Target, a phage tail assembly protein from Enterobacteriaceae (possibly one domain of it): MEKTNENTITLNTPIKRGEQVITEITLLKPTAGTLRGVGLAAVANSDVDALIKVLPRMTIPALTPQECAAMELPDIVELAGKVIGFLSPNSAA
Starting antibody Fv, each chain numbered sequentially as shown: VH: QVQLVESGPALVKPTQTLTLTCSFSGFSLSTKNLPFSWIRQPPGKALEWLALIVGEEMKYYSSSLKTRLTISKDTSKSQVVLTMTNMDPVDTATYYCARLHINFRAGSFDFDLWGRGTLVTVSS VL: QPVLTQPPSASGTPGQRVTISCSGSSSNFGKGGVSWYQQVPGTAPKLLIYGNNKRPSGVPDRFSGSKSATSASLAISGLQSEDEADYYCAALSSKATNYWVFGGGTKLTVL

Folding the sequences together gives this model.
């Protein structure tokens, strides 16, 4: 039985990089380096500008800031929810 | 007290460009990242979503109207602006500014604060 | 054209329970949950239910919501004359050409 990675989301709107099509994003557990130069409180409070700065540092494949800013609303909200889940270990699942 | 107030009312001629301003006030926290939306309602008809801005750069539009719509936000003036080109009599409606509340944990989305609305009439 | 289907009208007498349905597809009831709005004629809509079944502060507990895979329901118990209004469901659609889709609205008459 295959196990699904809980830190992987399937994009509702795939991201295109020329001929490459990205359909899934895996989030890495953040480190202090991931949050460098970004206010921890801003990320925890769902500051979109802070999220756009952090996501490229913790996604596989690594997203560009431009791709994050252009992402469809359902996808960026799902990714943001995963990021917040890492920062709030007592959050309800 | 938290408020959203739309500019207007307005009377425009066909083909003219409509510009609506939503002034927001009374928020205790920074509004830089709060999502704001425009929603319209033709007389006697259902609500129709038009546009959403998240932060100052993430903009989303109804696909049927996207070539005619521009949304922008000026946090320093506490304003969200909608521009709609090539107005037609079928665009006559009450236009609402609304705040979108996103519950990231639950993944839910709701319009929890609405302006009073502004009537836009496009002459025939 | 609304993507979510509601009955155009509903009615009840004071004290009764009324339900208003909202039908869609699984793409219209994606991850965002269903919200319900009350609109008294001549006024702006007001959020009544969010996240399928949650009430914002100030909404009486006689309003309740539920959801299945392709439909949602608003229930109003203990119907009162001030509940006479238009009611709209809404959802975030992952596949529709508009992100937010509203139902066509239901006019509730209190007899």
């Amino acid at each position: 039985m295959e196990k699904t990675n809980e830190n992987t989301i399937t994009l509702n709107t795939p991201i295109k990089r020329g001929e490459q099509v990205i359909t899934e994003i895996t989030l890495l557990k953040p480190t202090a380096g991931t949050l460098r130069g970004v206010g921890l409180a801003a990320v925890a409070n769902s500051d979109v500008d802070a999220l756009i700065k952090v996501l490229p540092r913790m996604t596989i494949p690594a997203l560009t800031p431009q791709e994050c800013a252009a992402m469809e609303l359902p996808d960026i909200v799902e990714l943001a929810g995963k990021v917040i889940g890492f920062l709030s270990p007592n959050s309800a699942a | 007290q938290v408020q959203l107030v739309e500019s207007g009312p307005a009377l425009v001629k066909p083909t003219q460009t409509l510009t609506l301003t939503c002034s927001f006030s009374g928020f205790s926290l920074s509004t830089k990242n709060l999502p704001f939306s425009w929603i319209r309602q033709p007389p006697g008809k259902a609500l129709e979503w038009l546009a959403l801005i998240v932060g100052e750069e993430m903009k989303y539009y109804s696909s049927s109207l996207k070539t005619r719509l521009t949304i922008s936000k000026d946090t320093s003036k506490s304003q969200v602006v909608l521009t709609m080109t090539n107005m037609d009599p079928v665009d006559t409606a009450t236009y609402y500014c609304a705040r979108l509340h996103i519950n990231f944990r639950a993944g839910s989305f709701d319009f929890d604060l609405w302006g009073r609305g502004t009537l836009v009439t496009v002459s025939s | 054209q609304p993507v979510l289907t509601q009955p155009p009208s509903a009615s009840g007498t004071p004290g009764q329970r009324v339900t208003i349905s909202c039908s869609g597809s699984s793409s219209n009831f994606g991850k965002g949950g269903v919200s319900w709005y009350q609109q008294v004629p001549g006024t702006a809509p007001k959020l009544l239910i969010y996240g399928n079944n949650k009430r914002p502060s100030g909404v009486p507990d006689r309003f309740s919501g539920s959801k299945s895979a392709t439909s949602a329901s608003l229930a109003i118990s203990g119907l009162q004359s001030e509940d006479e209004a238009d009611y709209y469901c809404a959802a975030l659609s992952s596949k529709a050409t508009n992100y937010w889709v509203f139902g066509g609205g239901t006019k509730l008459t209190v007899l």

Every structure here is a computed model, and every verdict on binding rests on a model's estimate of the interface, not on a measurement.

## Variant 1: VH 58, VH 105, VL 97

The first variant carries VH p.Met58Leu/VH p.Arg105Leu/VL p.Thr97Ser. In the starting design, which is the first running best, VH Met58 in CDR-H2 packs against target Val48, Ile52 and Ile76. VH Arg105 in CDR-H3 lies against target Ser91, and VL Thr97 in CDR-L3 has no steady contact.

With these substitutions in place, the binder is predicted to underperform the running best, which stays unchanged. The model offers no trustworthy pose, so the contacts cannot explain the drop or assign it to one residue.

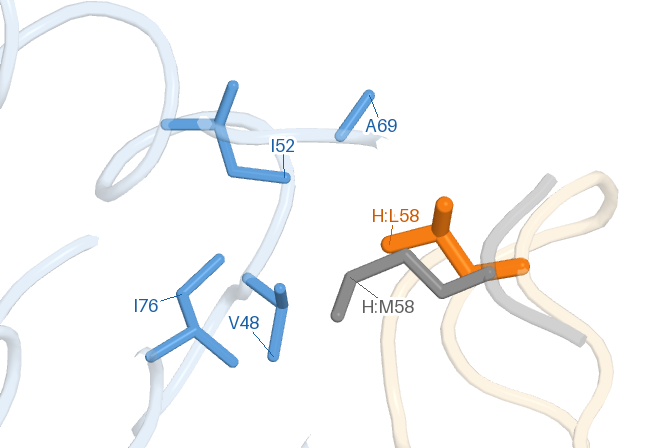
VH p.Met58Leu near target Val48, Ile52, Ala69 and Ile76, with the old side chain gray, the new one orange and the target blue. Only one of the repeated predictions is pictured each time, with dashes for its possible hydrogen bonds; some don't hold up in repeat predictions, and the text doesn't count them.

## Variant 2: VH 58, VH 104

This variant joins VH p.Met58Pro/VH p.Phe104Leu. Met58 has the contacts just described. VH Phe104, in CDR-H3, packs on target Ser46, Val77, Ala80 and Ile84, a largely nonpolar patch.

Under this pair, the predicted affinity of the binder moves downward, and the running best stands. The variant's own pose is too uncertain to read. Both new side chains are smaller than the old ones, so they probably cover less of the target's nonpolar surface.

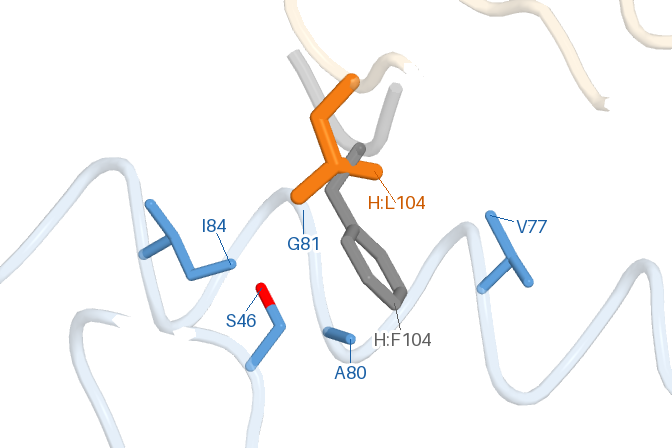
VH p.Phe104Leu laid onto the earlier design's pose, near target Ser46, Val77, Ala80, Gly81 and Ile84.

## Variant 3: VH 60, VL 99

Here the substitutions are VH p.Tyr60Leu/VL p.Tyr99Glu. The side chain of VH Tyr60, in CDR-H2, hydrogen-bonds to the backbone of target Met71 and packs on Glu72 and Leu73. VL Tyr99, in CDR-L3, hydrogen-bonds to target Glu72 and packs on Glu72 and Pro74.

The predicted binding outlook for this variant is likely negative, and the running best is kept. No reliable pose shows the new contacts. One likely problem is charge: a glutamate at VL 99 would bring a second acid toward target Glu72.

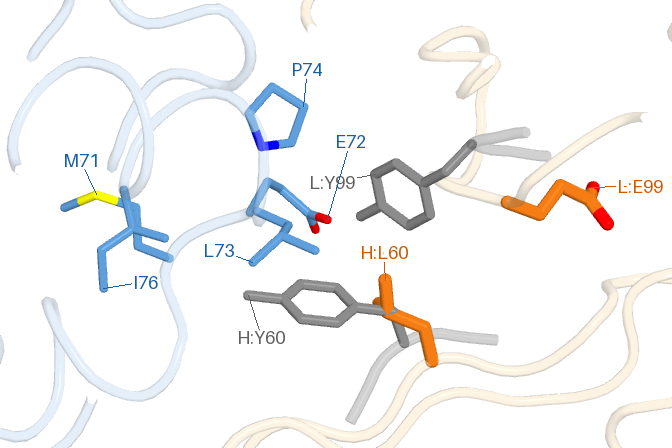
VH p.Tyr60Leu and VL p.Tyr99Glu near target Met71, Glu72, Leu73, Pro74 and Ile76.

## Variant 4: VH 33, VH 60

VH p.Asn33Ser/VH p.Tyr60Leu comes next. VH Asn33, in CDR-H1, hydrogen-bonds to target Asp47 and packs against it. Tyr60 again starts with its contacts to target Met71, Glu72 and Leu73.

With both substitutions in place, the binder is predicted to underperform the running best, so neither is carried forward. The modelled pose is again unreliable. Leucine lacks tyrosine's aromatic ring and hydroxyl, which may account for part of the loss, though the serine could contribute too.

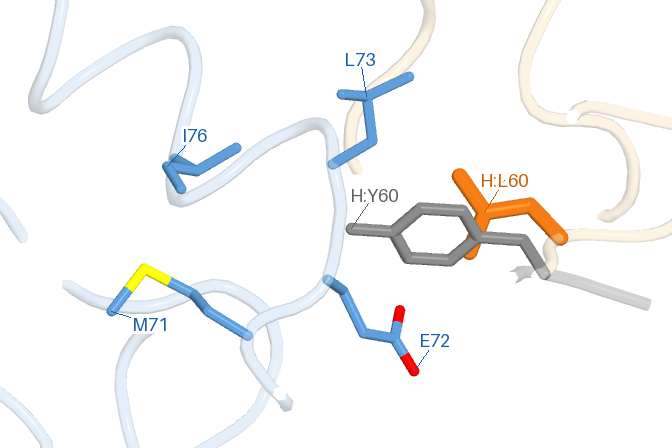
VH p.Tyr60Leu near target Met71, Glu72, Leu73 and Ile76.

## Variant 5: VH 109, VL 32

This variant combines VH p.Phe109Leu/VL p.Gly32Phe. VH Phe109, in CDR-H3, packs on target Val77. VL Gly32, in CDR-L1, has no side chain to offer and no steady contact.

Under this pair, the predicted affinity of the binder moves upward, and both substitutions enter the running best. Leu109 keeps the contact with Val77, while Phe32 now packs on target Pro74, Val77 and Glu78. Elsewhere, VH Arg105 gains contacts with target Ile84 and Ser88, and VL Trp100 settles on Leu73. The new aromatic surface at VL 32 is a plausible source of the gain, but the pair is not separated.

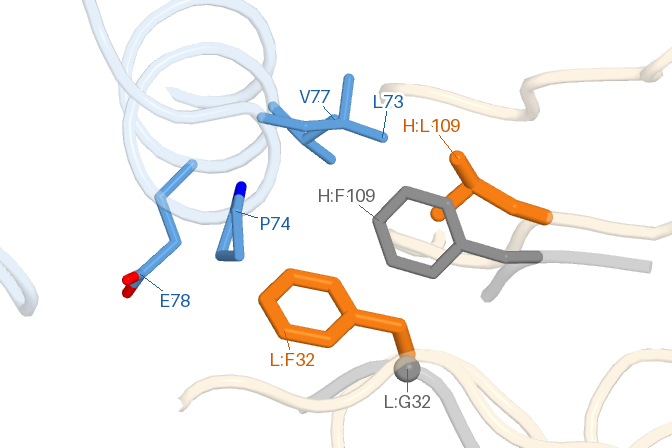
VL p.Gly32Phe and VH p.Phe109Leu near target Leu73, Pro74, Val77 and Glu78.

## Variant 6: VH 35, VH 105, VH 107

The substitutions are VH p.Pro35Asn/VH p.Arg105Leu/VH p.Gly107Leu. Pro35 (CDR-H1) and Gly107 (CDR-H3) have no steady contacts. Arg105 now packs on target Ile84 and Ser91 and hydrogen-bonds to Ser88, including its backbone.

The predicted binding outlook is likely positive, and all three join the running best. Leu105 keeps only the packing on Ile84, Leu107 packs on target Val77 and Glu78, and Asn35 still touches nothing steadily. VH Asn33 loses its hydrogen bond to Asp47, so the gain comes despite lost polar contacts. Leucines probably suit the nonpolar Val77 and Ile84.

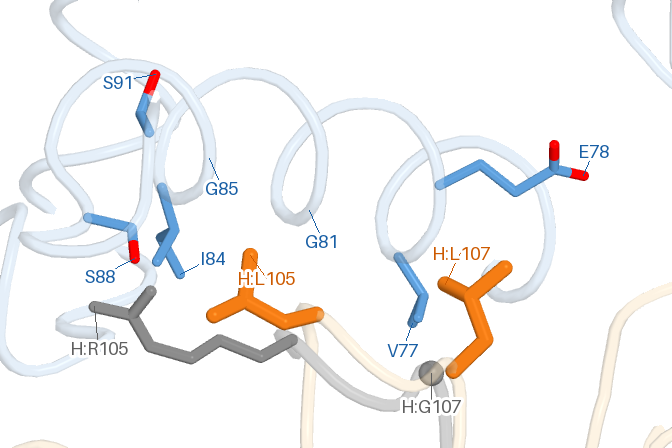
VH p.Arg105Leu and VH p.Gly107Leu near target Val77, Glu78, Gly81, Ile84, Gly85, Ser88 and Ser91.

## Variant 7: VH 60, VH 109, VL 99

This variant has VH p.Tyr60Lys/VH p.Leu109Tyr/VL p.Tyr99Asn. In the running best, Tyr60 packs on target Leu73 and Leu109 on Val77. VL Tyr99 hydrogen-bonds to Glu72 and packs on Glu72, Leu73 and Pro74.

With the three in place, the binder is predicted to underperform the running best, and none is kept. Lys60 hydrogen-bonds to the backbone of target Ala70 and Met71, and Tyr109 reaches both Leu73 and Val77. Asn99, however, makes only a faint contact with Glu72. Its small, non-aromatic side chain probably cannot replace tyrosine's packing.

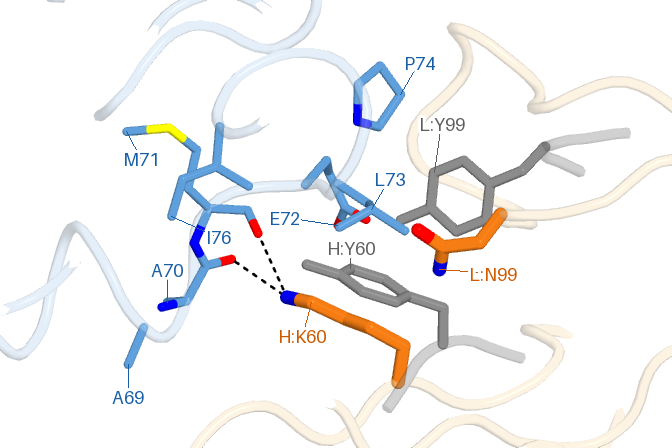
VH p.Tyr60Lys and VL p.Tyr99Asn near target Ala69, Ala70, Met71, Glu72, Leu73, Pro74 and Ile76.

## Variant 8: VH 33, VH 58, VH 102

Here VH p.Asn33Lys/VH p.Met58Leu/VH p.Ile102Pro are tried together. Asn33 now has only a weak contact with target Asn45, Met58 packs on Ile52, and Ile102, in CDR-H3, has no steady contact.

Under this trio, the predicted affinity of the binder moves upward, and all three enter the running best. Lys33 forms a salt bridge with target Asp47, and Pro102 packs on Ser46. Leu58 has only light contacts around Ile52. Phe104 also reaches target Leu51, and VL Lys31 hydrogen-bonds to Asn12. The opposite charges of Lys33 and Asp47 offer a likely reason, though the companions may matter as well.

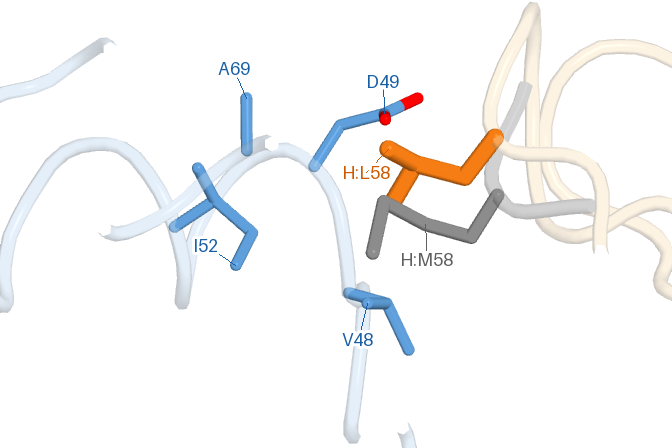
VH p.Met58Leu near target Val48, Asp49, Ile52 and Ala69.

## Variant 9: VH 104, VH 107, VL 99

The next set is VH p.Phe104Tyr/VH p.Leu107Phe/VL p.Tyr99His. Phe104 packs on target Ser46, Val48, Leu51, Val77, Ala80 and Ile84. Leu107 packs on Val77, and Tyr99 holds Glu72, Leu73 and Pro74.

The predicted binding outlook is likely negative, so the running best remains. Tyr104 loses only the Val48 contact, and Phe107 extends to target Glu78 and Gly81. His99 has no steady contact left. Losing the tyrosine's whole patch is the most visible deficit and may outweigh the added packing.

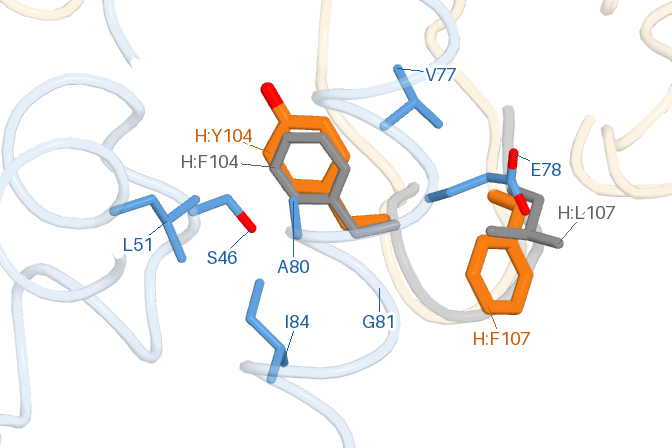
VH p.Phe104Tyr and VH p.Leu107Phe near target Ser46, Leu51, Val77, Glu78, Ala80, Gly81 and Ile84.

## Variant 10: VH 104, VL 99

VH p.Phe104Met/VL p.Tyr99Phe returns to the same two aromatic residues, whose contacts in the running best are as before.

With this pair in place, the binder is predicted to fall far short of the running best, and neither substitution is kept. Met104 loses target Val48 and Leu51, while its backbone hydrogen-bonds to Ser46. Phe99 keeps the packing on Glu72, Leu73 and Pro74 but not the hydrogen bond, since phenylalanine has no hydroxyl. Both losses may contribute, and their shares are unknown.

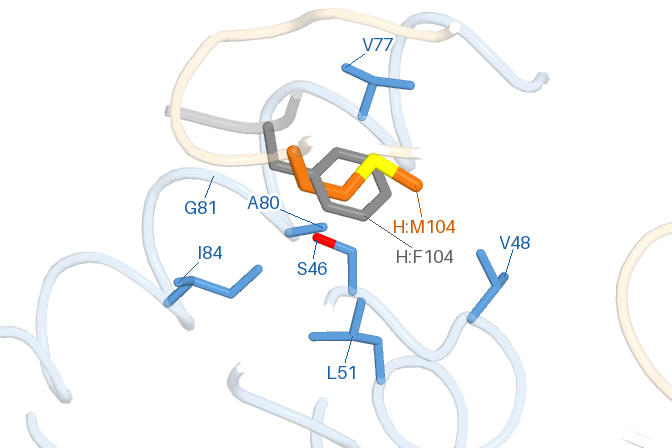
VH p.Phe104Met near target Ser46, Val48, Leu51, Val77, Ala80, Gly81 and Ile84.

## Variant 11: VH 29, VL 92

This variant pairs VH p.Leu29Glu/VL p.Leu92Val. VH Leu29, in CDR-H1, has no steady contact, whereas VL Leu92, in CDR-L3, packs on target Val77.

Under these substitutions, the predicted affinity of the binder moves downward, and the running best is retained. Glu29 still makes no steady contact, and Val92 loses Val77. Valine is smaller than leucine, which probably explains that lost contact. Pro102, Leu109 and VL Lys31 also lose interactions elsewhere.

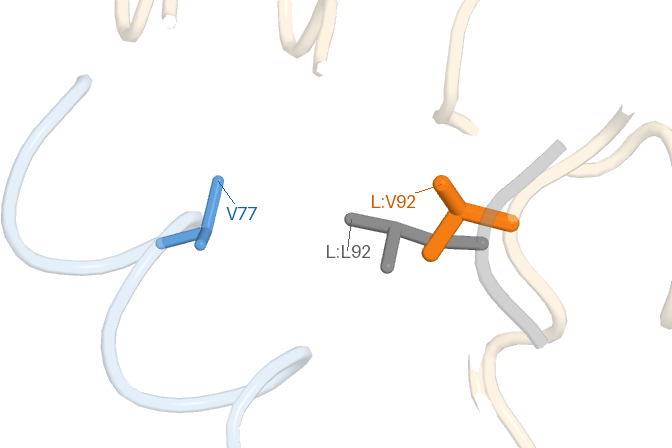
VL p.Leu92Val near target Val77.

## Variant 12: VH 107, VL 32, VL 93

The three substitutions are VH p.Leu107Glu/VL p.Phe32His/VL p.Ser93Leu. Leu107 packs on target Val77, and Phe32 on Pro74, Val77 and Glu78. VL Ser93, in CDR-L3, only grazes Pro74.

The predicted binding outlook is strongly negative, and the running best does not change. Glu107 has only weak contacts with Val77 and Glu78, His32 loses Glu78, and Leu93 gains little. An acid at VH 107 is probably a poor match for nonpolar Val77 and acidic Glu78.

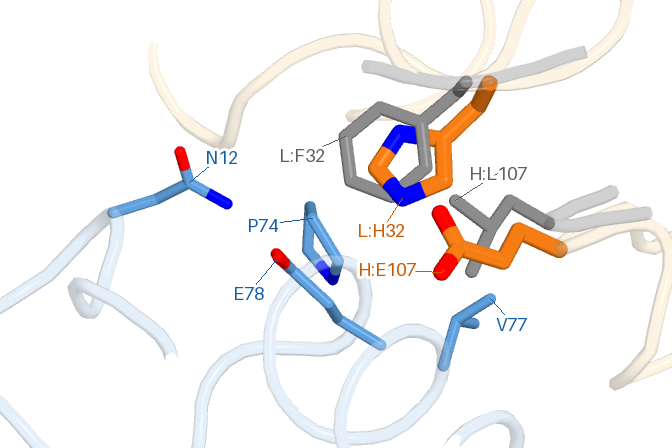
VL p.Phe32His and VH p.Leu107Glu near target Asn12, Pro74, Val77 and Glu78.

## Variant 13: VH 102, VL 32, VL 94

Now come VH p.Pro102Asn/VL p.Phe32Tyr/VL p.Ser94Lys. Pro102 packs on target Ser46, Phe32 on Pro74, Val77 and Glu78, and VL Ser94 (CDR-L3) lightly meets Asn12.

With them in place, the binder is predicted to underperform the running best, and all three are dropped. Locally the changes look favorable: Asn102 hydrogen-bonds to the backbone of Ser46, Tyr32 adds a hydrogen bond to Glu78, and Lys94 packs on Asn12. Yet Leu109 loses Leu73 and VL Leu92 loses Val77. That lost nonpolar packing may cost more than the new polar contacts return.

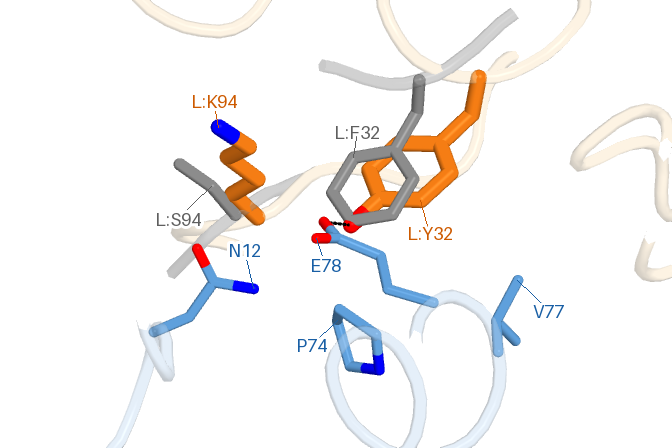
VL p.Phe32Tyr and VL p.Ser94Lys near target Asn12, Pro74, Val77 and Glu78.

## Variant 14: VH 110, VL 93

VH p.Asp110Trp/VL p.Ser93Asp changes two residues at the margin. VH Asp110, in CDR-H3, has no steady contact, and Ser93 has only its slight one with target Pro74.

Under this pair, the predicted affinity of the binder does not move appreciably, and the running best is kept as it was. Trp110 still makes no steady contact, and Asp93 touches Pro74 as lightly as serine did. Neither side chain does much at the interface, which fits the flat result.

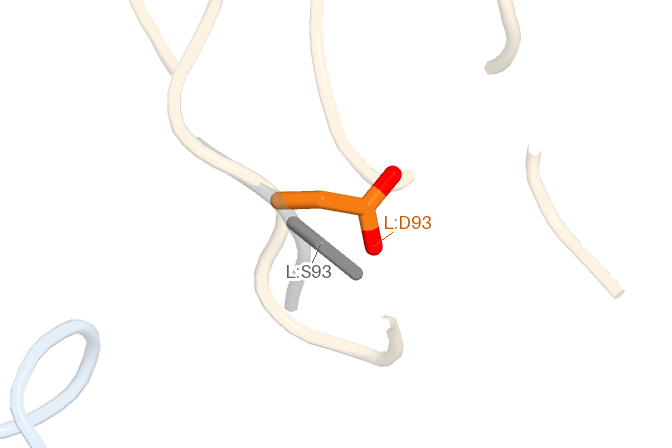
VL p.Ser93Asp, with no target residue close enough to be drawn.

## Variant 15: VH 107, VL 92, VL 99

This set is VH p.Leu107Phe/VL p.Leu92Ala/VL p.Tyr99Glu. Leu107 and Leu92 both pack on target Val77, and Tyr99 holds Glu72, Leu73 and Pro74.

The predicted binding outlook is again strongly negative, leaving the running best in place. The pose is too doubtful to list new contacts. As in the earlier glutamate variant, an acid facing target Glu72 is a likely liability, but the other two substitutions may add to the loss.

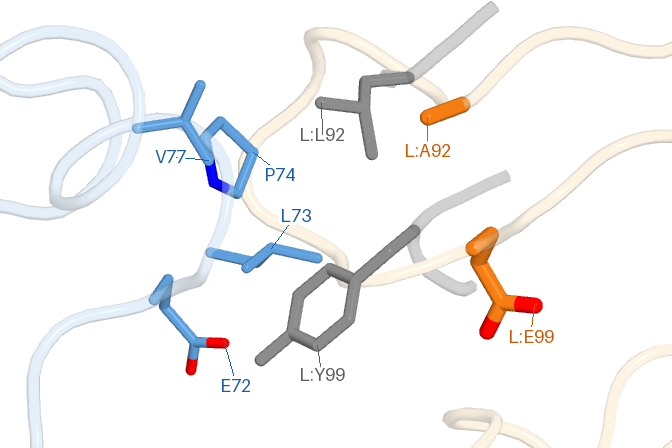
VL p.Tyr99Glu and VL p.Leu92Ala near target Glu72, Leu73, Pro74 and Val77.

## Variant 16: VH 107, VL 94

VH p.Leu107Ala/VL p.Ser94Tyr follows. Leu107 packs on target Val77, and Ser94 makes slight contact with Asn12.

With both in place, the binder is predicted to underperform the running best, and neither is kept. Ala107 has no steady contact, Tyr94 packs on Asn12, and VL Lys31 no longer packs on Glu78. Alanine is probably too small to fill leucine's place beside Val77.

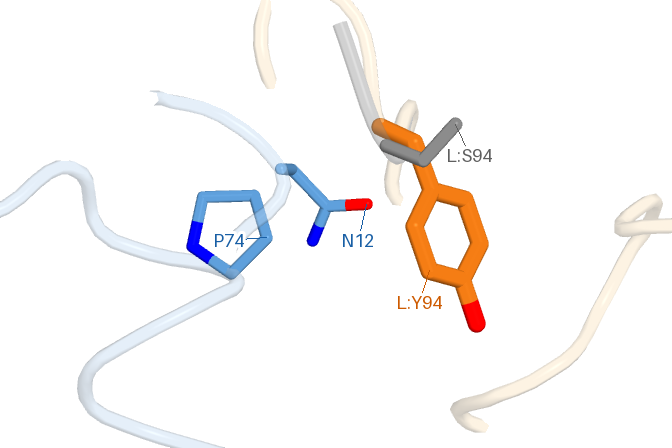
VL p.Ser94Tyr near target Asn12 and Pro74.

## Variant 17: VL 52, VL 92

Here VL p.Asn52Asp/VL p.Leu92Val are combined. Asn52, in CDR-L2, has no steady contact, and Leu92 packs on target Val77.

Under this pair, the predicted affinity of the binder moves downward, and the running best holds. Asp52 remains without steady contact, and Val92 loses Val77, as it does beside VH Glu29. The whole pose also shifts, with Phe104 losing Leu51, so the smaller valine is only a probable part of the cause.

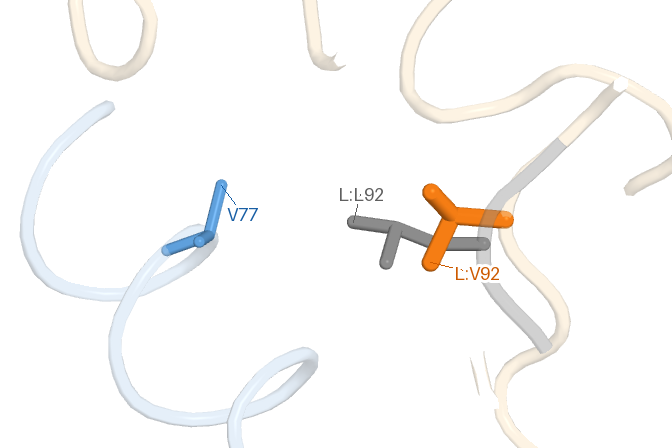
VL p.Leu92Val near target Val77.

## Variant 18: VH 107, VL 32, VL 99

This variant carries VH p.Leu107Tyr/VL p.Phe32Ile/VL p.Tyr99His. Leu107 packs on target Val77, Phe32 on Pro74, Val77 and Glu78, and Tyr99 on Glu72, Leu73 and Pro74, with a hydrogen bond to Glu72.

The predicted binding outlook is strongly negative, and the running best is unchanged. His99 keeps all of the tyrosine's contacts this time, so position 99 does not visibly explain the drop. Tyr107 has no steady contact, Ile32 keeps only Val77, and Phe104 loses Leu51 and Val77. Reduced nonpolar packing is the likelier reason.

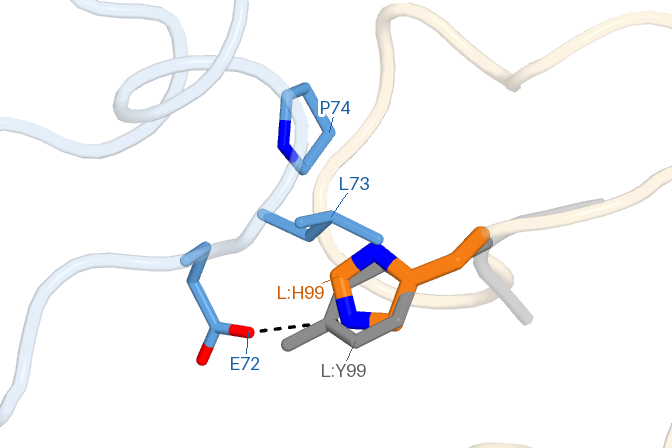
VL p.Tyr99His near target Glu72, Leu73 and Pro74.

## The best design and what this target wants

The overall best is the design from variant 8, predicted to bind far better than the start: VH: QVQLVESGPALVKPTQTLTLTCSFSGFSLSTKKLNFSWIRQPPGKALEWLALIVGEELKYYSSSLKTRLTISKDTSKSQVVLTMTNMDPVDTATYYCARLHPNFLALSLDFDLWGRGTLVTVSS VL: QPVLTQPPSASGTPGQRVTISCSGSSSNFGKFGVSWYQQVPGTAPKLLIYGNNKRPSGVPDRFSGSKSATSASLAISGLQSEDEADYYCAALSSKATNYWVFGGGTKLTVL

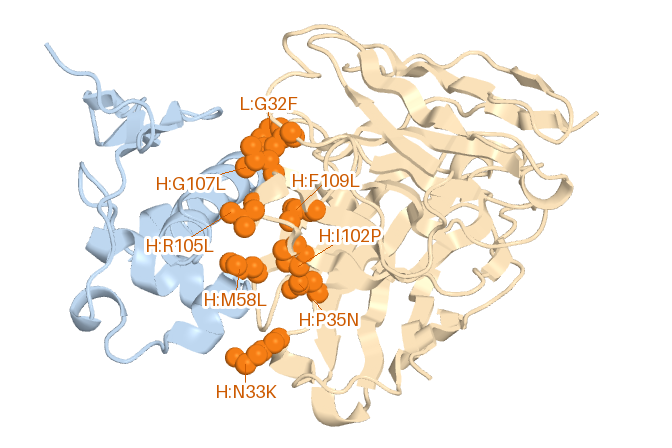
The whole final complex, target pale blue and binder pale orange, with side chains that differ from the start as orange spheres.

The predictions favor a binder that covers the target's nonpolar helical surface and meets its acids with matching partners. Because every variant combines substitutions, these lessons remain provisional.

At the center, VH 104 favors phenylalanine, which spans target Val48, Leu51, Val77, Ala80 and Ile84; leucine, methionine and tyrosine all appear in weaker variants. Around Val77, leucines at VH 107, VH 109 and VL 92 belong to the best design. At VH 107, alanine, glutamate and larger aromatics all accompany losses. VL 32 favors phenylalanine over histidine, tyrosine or isoleucine.

At the edges, VL 99 favors tyrosine, which both packs and hydrogen-bonds to Glu72; glutamate there is best avoided. VH 60 also favors tyrosine over leucine or lysine. Lysines suit the acids, with VH Lys33 facing Asp47 and VL Lys31 facing Glu78. Leucine at VH 58 and VH 105 appears in both a losing and winning variants, so its value seems to depend on its surroundings.

Finally, a new contact is not a gain in itself: larger side chains at VL 94 reach Asn12, yet their variants are predicted to be weaker. The computed results favor keeping the nonpolar core intact before adding polar contacts at the rim.